A leucine on a loop, beside a helix rich in acidic residues, marks this site on a C-type lectin domain-containing protein from Aspidochirotida. Our binder is a nanobody, numbered sequentially along its chain. All structures and binding effects here are inferred by computation, not observed.

Target: MYDRLTAEPADVATMRDTCEDVGPIKFGDSGAFIGLAYLADIQSMEENDFVSEMVAGGSRAWIGAEKDVSSFYWIRDSESDKVEVSFTNWKFNEPNDKDGSEDCVEINRGPPGKWNDLLCSRKLPGVCKYNITAYTASRKD

Starting nanobody: EVQLVESGGGLVQTGDSLRLSCAASGSTISKKILAWFRQAPGKQRELVARVSRNDNTKYADFAKVRFTISRDTAKQTVYLQMSSLRPEDTAVYYCAVLTLNPPYWGQGTQVTVSS

A model of the two together, with the target as the first chain:
């Protein structure tokens, strides 16, 4: 289940940091741990529609893809290897990479659910995605 | 993949200062989210402090004034500087790398603050 970001628009770098600060990092009353959020990756049309309509409410928003050299990658954890984007829902004639500097990706510019590449310095709200991981705080036996 | 070993714990008196160290190996701590947690007997493990990938810090309310988290990437070490220690700070302190998966944990270091 995706959480909604604070409505404050920001550039992508700030938004990635904001996602990591969203939600408590705790073991919960039942020992559950709510994991870190990250700027959302999208792996299917079904997920794309959920993000576009249910999470973003049709608003323009950052998603977690960025261009490196000539390919787009999901960047979920700055430590992790980048995962190349396979599913896409580009707006017609996108990505156009105007002037070679539109390295970040938004959803919902124009047609609902469609992706557009955009300058990473633009300010938009972002969709933070949570992977809820349950685990007990443990000592090694 | 990353291994964490805490040190610097011990028995101290109320009002003392103590610096905990967490040595990391196996992987760089650069651009990782690093945290200190503590667990007192009979209680759940709780966040003390964390430093974001971009070195922004957050602290639990009890720690905001008295504790400082930092990282030294060159030494591959995470620190927790603690001051004005109180008996309520008595706990095992754990260093952690926070990830999208369960955290990597150290083994913990005991801090005991006597009255």
């Amino acid at each position: 289940m995706y959480d909604r970001l604070t409505a404050e628009p920001a550039d992508v770098a700030t938004m990635r940091d904001t996602c990591e600060d969203v939600g408590p990092i705790k073991f919960g009353d039942s020992g559950a741990f709510i994991g870190l959020a990250y700027l959302a990756d999208i792996q299917s049309m079904e997920e794309n529609d959920f993000v576009s309509e249910m999470v973003a409410g049709g608003s323009r928003a950052w998603i977690g893809a960025e261009k490196d050299v000539s390919s787009f990658y999901w960047i979920r954890d700055s430590e992790s290897d980048k995962v190349e984007v396979s599913f896409t829902n580009w707006k017609f004639n996108e990505p156009n990479d105007k002037d070679g500097s539109e390295d970040c990706v938004e959803i919902n510019r124009g047609p609902p659910g469609k992706w557009n590449d955009l300058l990473c310095s633009r300010k938009l709200p972002g969709v933070c995605k949570y992977n809820i991981t349950a685990y007990t705080a443990s000592r090694k036996d | 993949e990353v291994q964490l070993v805490e040190s610097g714990g011990g028995l101290v008196q109320t009002g003392d200062s103590l610096r905990l160290s967490c040595a990391a190996s196996g992987s760089t701590i650069s651009k990782k989210i690093l945290a200190w947690f503590r667990q007192a007997p009979g209680k759940q493990r709780e966040l003390v402090a964390r430093v974001s990938r971009n070195d922004n810090t957050k602290y639990a309310d009890f720690a905001k004034v008295r504790f400082t988290i930092s990282r030294d990437t060159a030494k591959q070490t995470v620190y927790l500087q603690m001051s004005s220690l109180r008996p309520e700070d008595t706990a095992v302190y754990y260093c952690a790398v926070l990830t999208l998966n369960p955290p990597y944990w150290g083994q913990g270091t005991q801090v005991t603050v006597s009255s």

Initially, the binder's CDR2 faces target Asp17, Glu20, Asp21 and Asp77, while CDR1 and CDR3 meet that leucine, Leu36. The baseline is always the best design so far.

Problem: What do I33Y in CDR1 and L98M in CDR3 do together?

Solution: They outperform the start in silico and become the baseline. Binder Tyr33 keeps isoleucine's packing on target Glu20 and Leu36, adding Pro24 and a hydrogen bond to Asp21. Met98 likewise extends from target Leu36 to Pro24. The pose shifts, and binder Thr99 gains a backbone hydrogen bond with Leu36. Longer reach plausibly helps, though neither substitution is isolated.

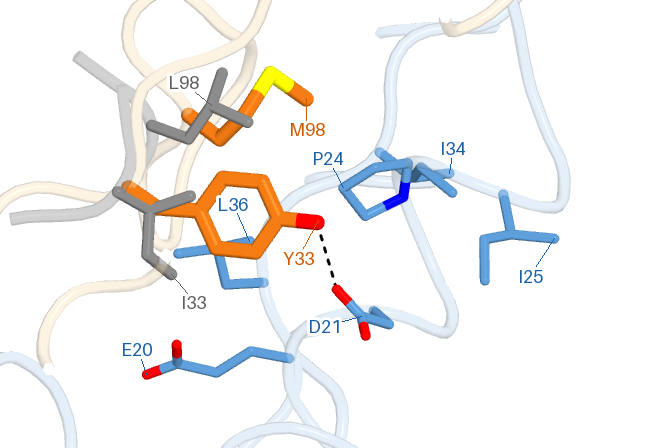
I33Y and L98M near target Asp21, Pro24 and Leu36, with old side chains gray, new ones orange and target residues blue. The close-ups each come from a single predicted structure, whose polar contacts are dashed; the discussion ignores those that don't recur across predictions.

Problem: How does M98W fare in CDR3?

Solution: It ranks worse and is dropped. Methionine lies against target Pro24 and Leu36, whereas tryptophan yields no reliable pose. Its rigid bulk may fit less easily.

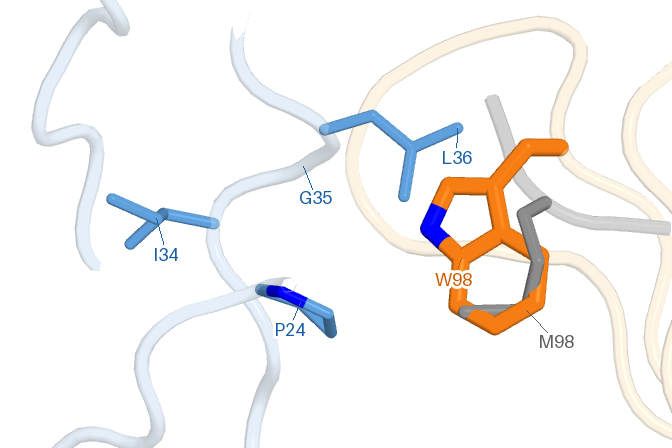
M98W near target Pro24 and Leu36.

Problem: What about N54R in CDR2, with N101D and P103A in CDR3?

Solution: The trio scores above the baseline and is kept. Asn54 only grazes target Ala13 and Asp17; arginine packs against both and Arg16, forming salt bridges with Asp17 and Glu20. Binder position 101 stays peripheral, and Ala103 retains proline's contact with target Phe33. Charge pairing is the likeliest explanation, though untested alone.

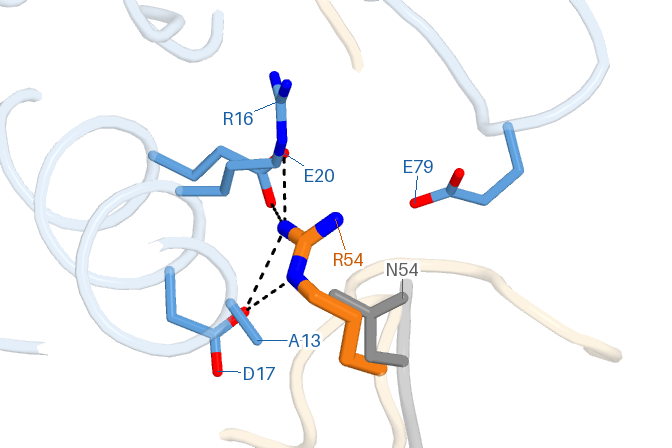
N54R near target Ala13, Arg16, Asp17 and Glu20.

Problem: What follows from Y33V in CDR1 and T99R in CDR3?

Solution: The pair underperforms in silico and is discarded. Valine still meets target Glu20 and Leu36 but loses Pro24 and the Asp21 hydrogen bond. In the shifted pose, binder Arg99 lacks threonine's backbone bond to Leu36. Either loss could matter.

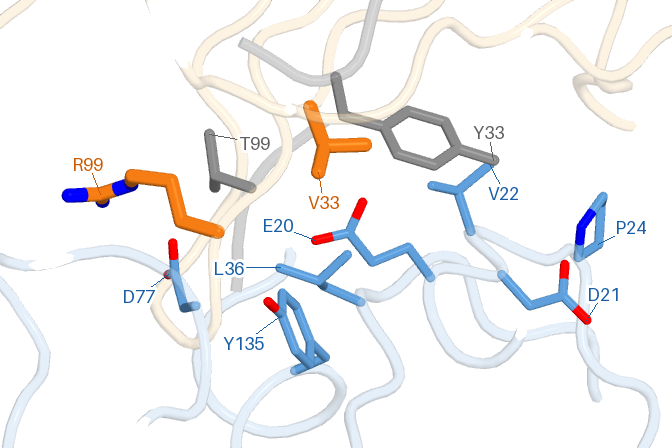
Y33V and T99R near target Asp21, Pro24 and Leu36.

Problem: Suppose we combine R53G in CDR2 with T99H and L100E in CDR3?

Solution: The calculation strongly disfavors this, so the baseline stands. No dependable pose emerges. Glycine cannot make Arg53's salt bridges to target Glu20 and Asp77, and glutamate puts negative charge where Leu100 touches Leu36 and Asp77. Histidine's effect on the backbone bond at binder position 99 is unknown.

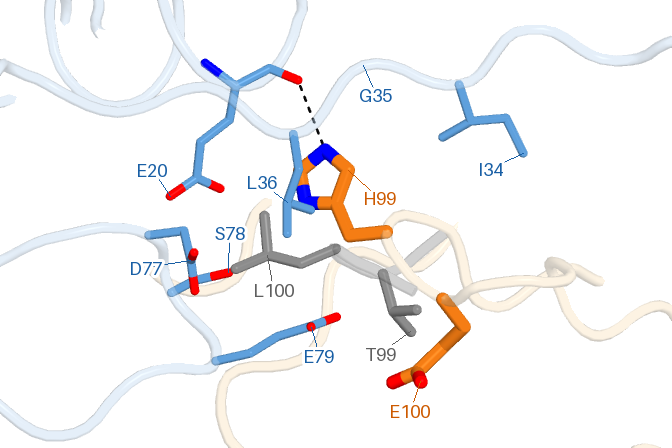
T99H and L100E near target Leu36 and Asp77.

Problem: Does P102N in CDR3 change anything?

Solution: It ranks about level and is not adopted. Proline brushes target Phe33, and asparagine is similarly loose against Phe33, Ile34 and Gly35. This side chain appears to contribute little.

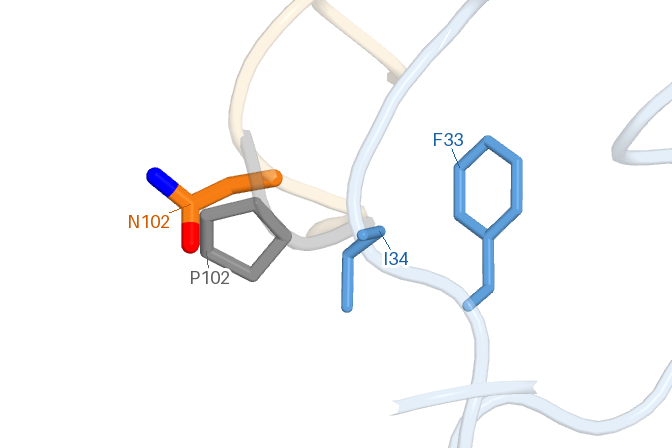
P102N near target Phe33 and Ile34.

Problem: And R53K in CDR2?

Solution: Lysine is favored by the calculation and joins the baseline. It preserves arginine's salt bridges to target Glu20 and Asp77 and the bond to Asp77's backbone. It gains packing on Glu20 but gives up packing on Asp77 and a bond to Arg76's backbone. The slimmer cation may fit better, although the contacts do not settle why.

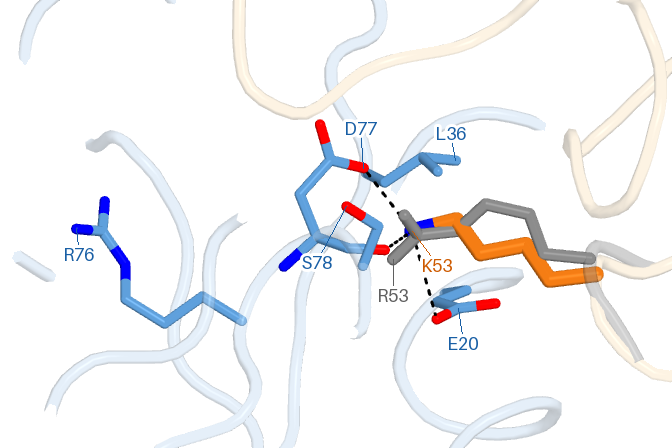
R53K near target Glu20, Arg76 and Asp77.

Problem: How do M98K and T99E behave in CDR3?

Solution: They score far below the baseline and are set aside. Lys98 keeps target Leu36 but trades methionine's Pro24 contact for Ile25 and a bond to Glu20's backbone. Glu99 retains the backbone bond to Leu36 while bringing its charge near target Asp77. The pose shifts, and binder Tyr33 leaves Pro24 and Leu36. Repulsion and disrupted packing probably both contribute.

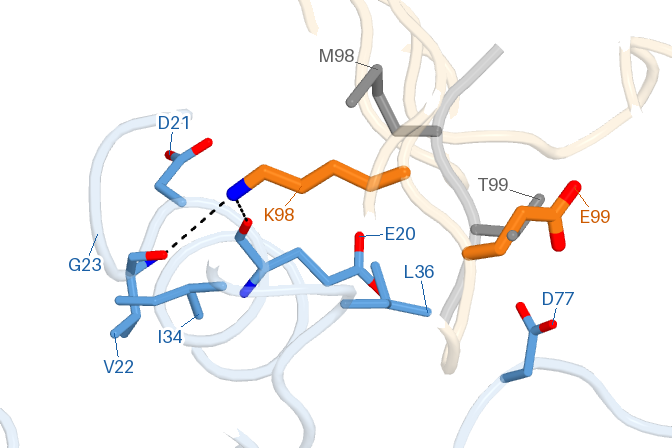
M98K and T99E near target Glu20, Leu36 and Asp77.

Problem: What happens with S52Y in CDR2 and D101Q in CDR3?

Solution: This variant ranks far worse and is not kept. Serine's hydrogen bond to target Asp17 gives way to a tyrosine lying along the helix and bonding to Glu20. Binder position 101 remains marginal. The pose moves and binder Tyr33 loses its bond to target Asp21, suggesting that the added bulk displaces useful contacts.

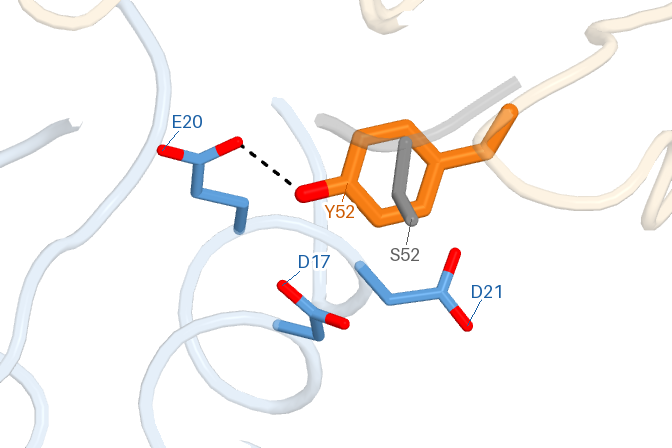
S52Y near target Asp17, Glu20 and Asp21.

Problem: Where do Y33F in CDR1, with R50I and R54K in CDR2, lead?

Solution: They underperform badly in silico, leaving the baseline unchanged. No pose is trustworthy. Binder Tyr33's hydroxyl and Arg50's charge both engage target Asp21, and both disappear. Lysine keeps the charge Arg54 offers Asp17 and Glu20, but not its shape. We cannot apportion the loss.

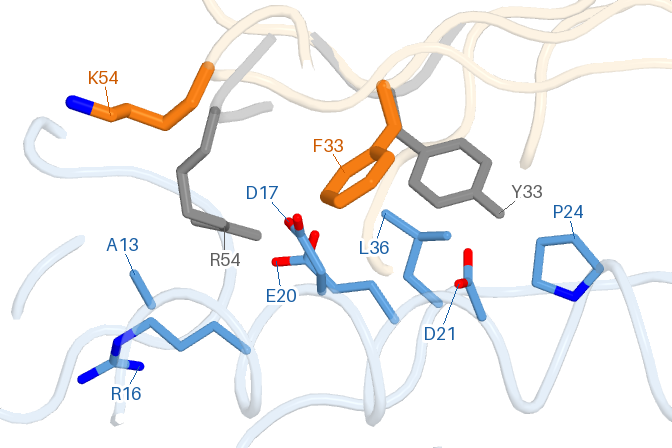
Y33F and R54K overlaid on the baseline pose, near target Asp17, Glu20 and Asp21.

Problem: What of N56Y in CDR2, with M98W and D101E in CDR3?

Solution: The set is expected to hurt and is dropped. Tyr56 forfeits asparagine's hydrogen bond to target Asp17, and Glu101, like aspartate, makes only glancing contact. Trp98 now finds a pose, retaining target Pro24 and Leu36 and bonding to the Gly31 and Ile34 backbones. But the binder shifts and its Leu100 leaves Leu36, perhaps the price of accommodating tryptophan.

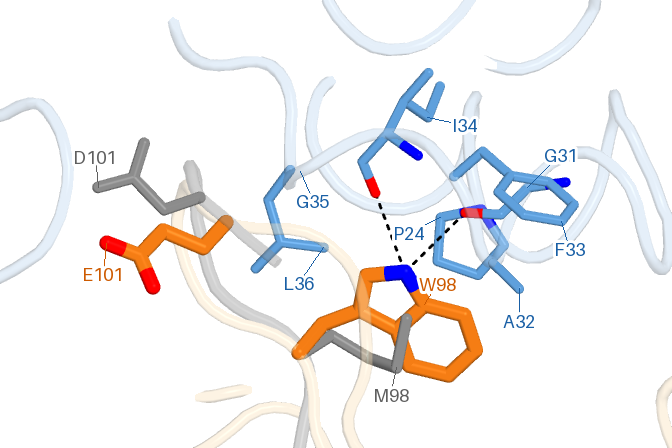
M98W and D101E near target Pro24, Gly31, Ile34 and Leu36.

Problem: How does Y33F in CDR1 fare alongside L100Q and D101Y in CDR3?

Solution: The combination scores far below the baseline, which stays. Phenylalanine preserves tyrosine's packing but cannot bond to target Asp21. Gln100 gains hydrogen bonds with target Arg76 and Asp77 yet loses Leu36, and the formerly peripheral position 101 bonds to Arg76. As the pose shifts, binder Arg54 loses its salt bridge to Glu20. The new bonds apparently fail to compensate.

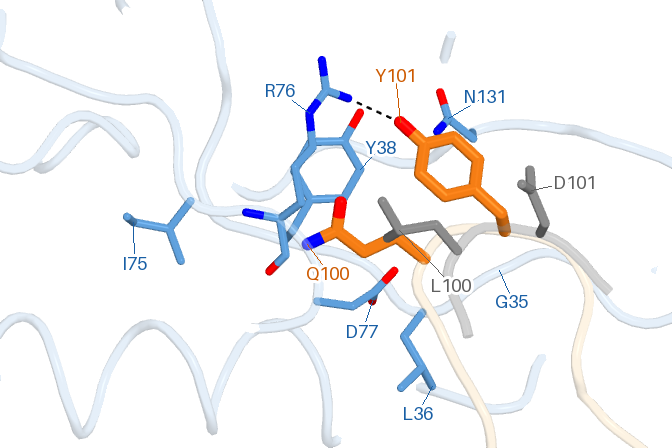
L100Q and D101Y near target Leu36, Arg76 and Asp77.

Problem: What do T99Y and L100W bring to CDR3?

Solution: The calculation disfavors them, and neither is retained. Tyr99 keeps the backbone bond to target Leu36, but Trp100 exchanges leucine's Leu36 and Asp77 contacts for Asp81 and Asn131. Binder Tyr33 loses target Glu20, Asp21 and Pro24, so the larger rings may push the nanobody out of position.

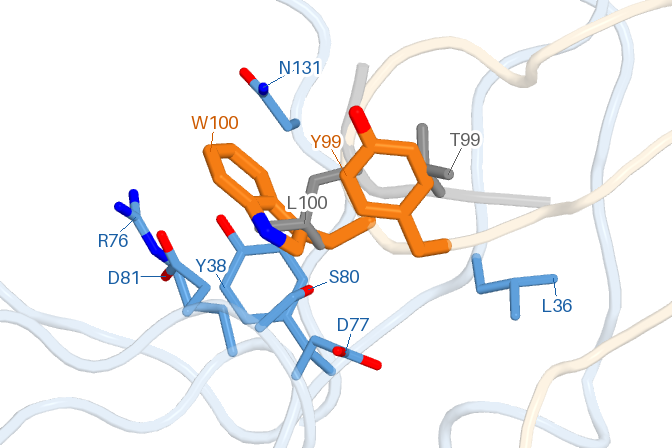
T99Y and L100W near target Leu36, Tyr38, Asp77 and Asp81.

Problem: What results from Y33R in CDR1 and K53R in CDR2?

Solution: They rank far worse and are discarded. No credible pose remains. Binder Arg53 bridges target Glu20 and Asp77 in earlier baselines, so suspicion falls mainly on Arg33, which replaces the ring lying against target Pro24 and Leu36 with a charge.

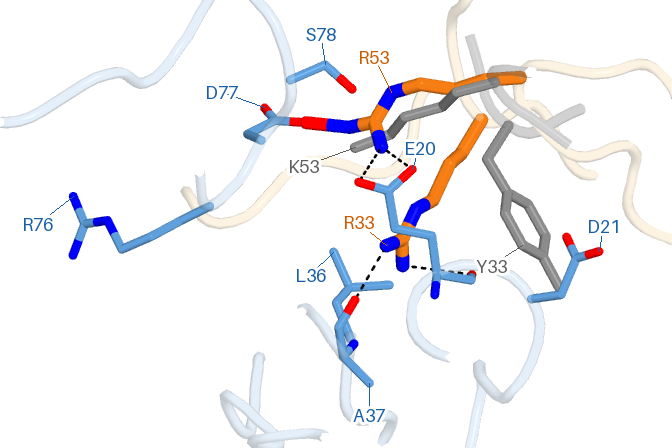
Y33R and K53R near target Glu20, Asp21, Leu36 and Asp77.

Problem: How about L34V in CDR1 and P102G in CDR3?

Solution: The pair is expected to help and becomes the baseline. Neither leucine nor valine at binder position 34 steadily contacts the target. Gly102 skims target Phe33, as proline does, plus Ile34 and Gly35. These contacts do not explain the gain; altered internal packing or loop flexibility might.

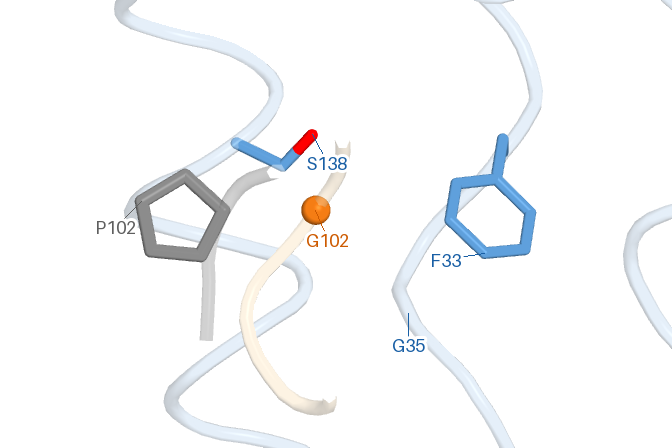
P102G near target Phe33 and Gly35.

Problem: What do R54L in CDR2 and D101E in CDR3 do?

Solution: They are strongly disfavored by the calculation and left out. Leu54 still touches target Ala13 and Asp17 but loses Arg16 and both salt bridges. Glu101 loosens aspartate's contact with target Ala134. The missing positive charge is probably the larger cost.

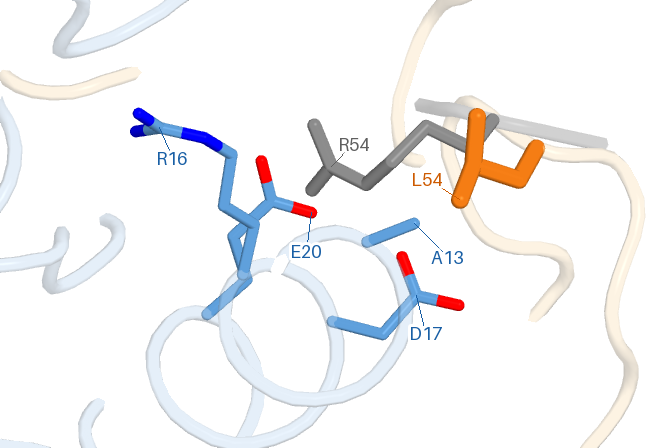
R54L near target Ala13, Arg16, Asp17 and Glu20.

The best design overall carries I33Y, L34V, R53K, N54R, L98M, N101D, P102G and P103A. It ranks far better than the start, with a confidently predicted interface.

Final nanobody: EVQLVESGGGLVQTGDSLRLSCAASGSTISKKYVAWFRQAPGKQRELVARVSKRDNTKYADFAKVRFTISRDTAKQTVYLQMSSLRPEDTAVYYCAVMTLDGAYWGQGTQVTVSS

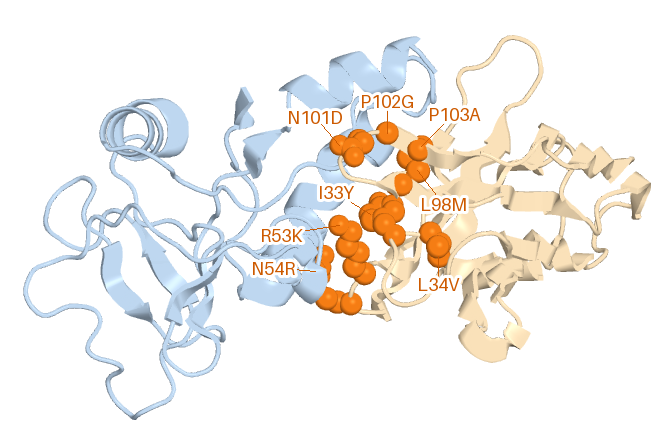
The final complex, with target pale blue, binder pale orange and side chains that differ from the start as orange spheres.

What does this target want? The predictions favor positive charges facing its acids: binder Arg50 and Lys58 at Asp21, Lys53 between Glu20 and Asp77, and Arg54 between Asp17 and Glu20. Small polar groups, binder Ser52 and Asn56, supply hydrogen bonds to Asp17.

Around target Pro24 and Leu36, they favor moderately sized hydrophobic side chains, binder Met98 and Leu100, together with Tyr33, whose ring packs while its hydroxyl reaches target Asp21. Binder Thr99 anchors CDR3 to Leu36 through its backbone, and small residues suffice at 102 and 103.

The predictions argue against acids near target Asp77, removing CDR2's positive charges, charged residues at binder positions 33 or 98, and bulky rings at 52, 56 or 98 through 100. Most of these warnings come from combined substitutions, so they apply more firmly to the pattern than to any single position.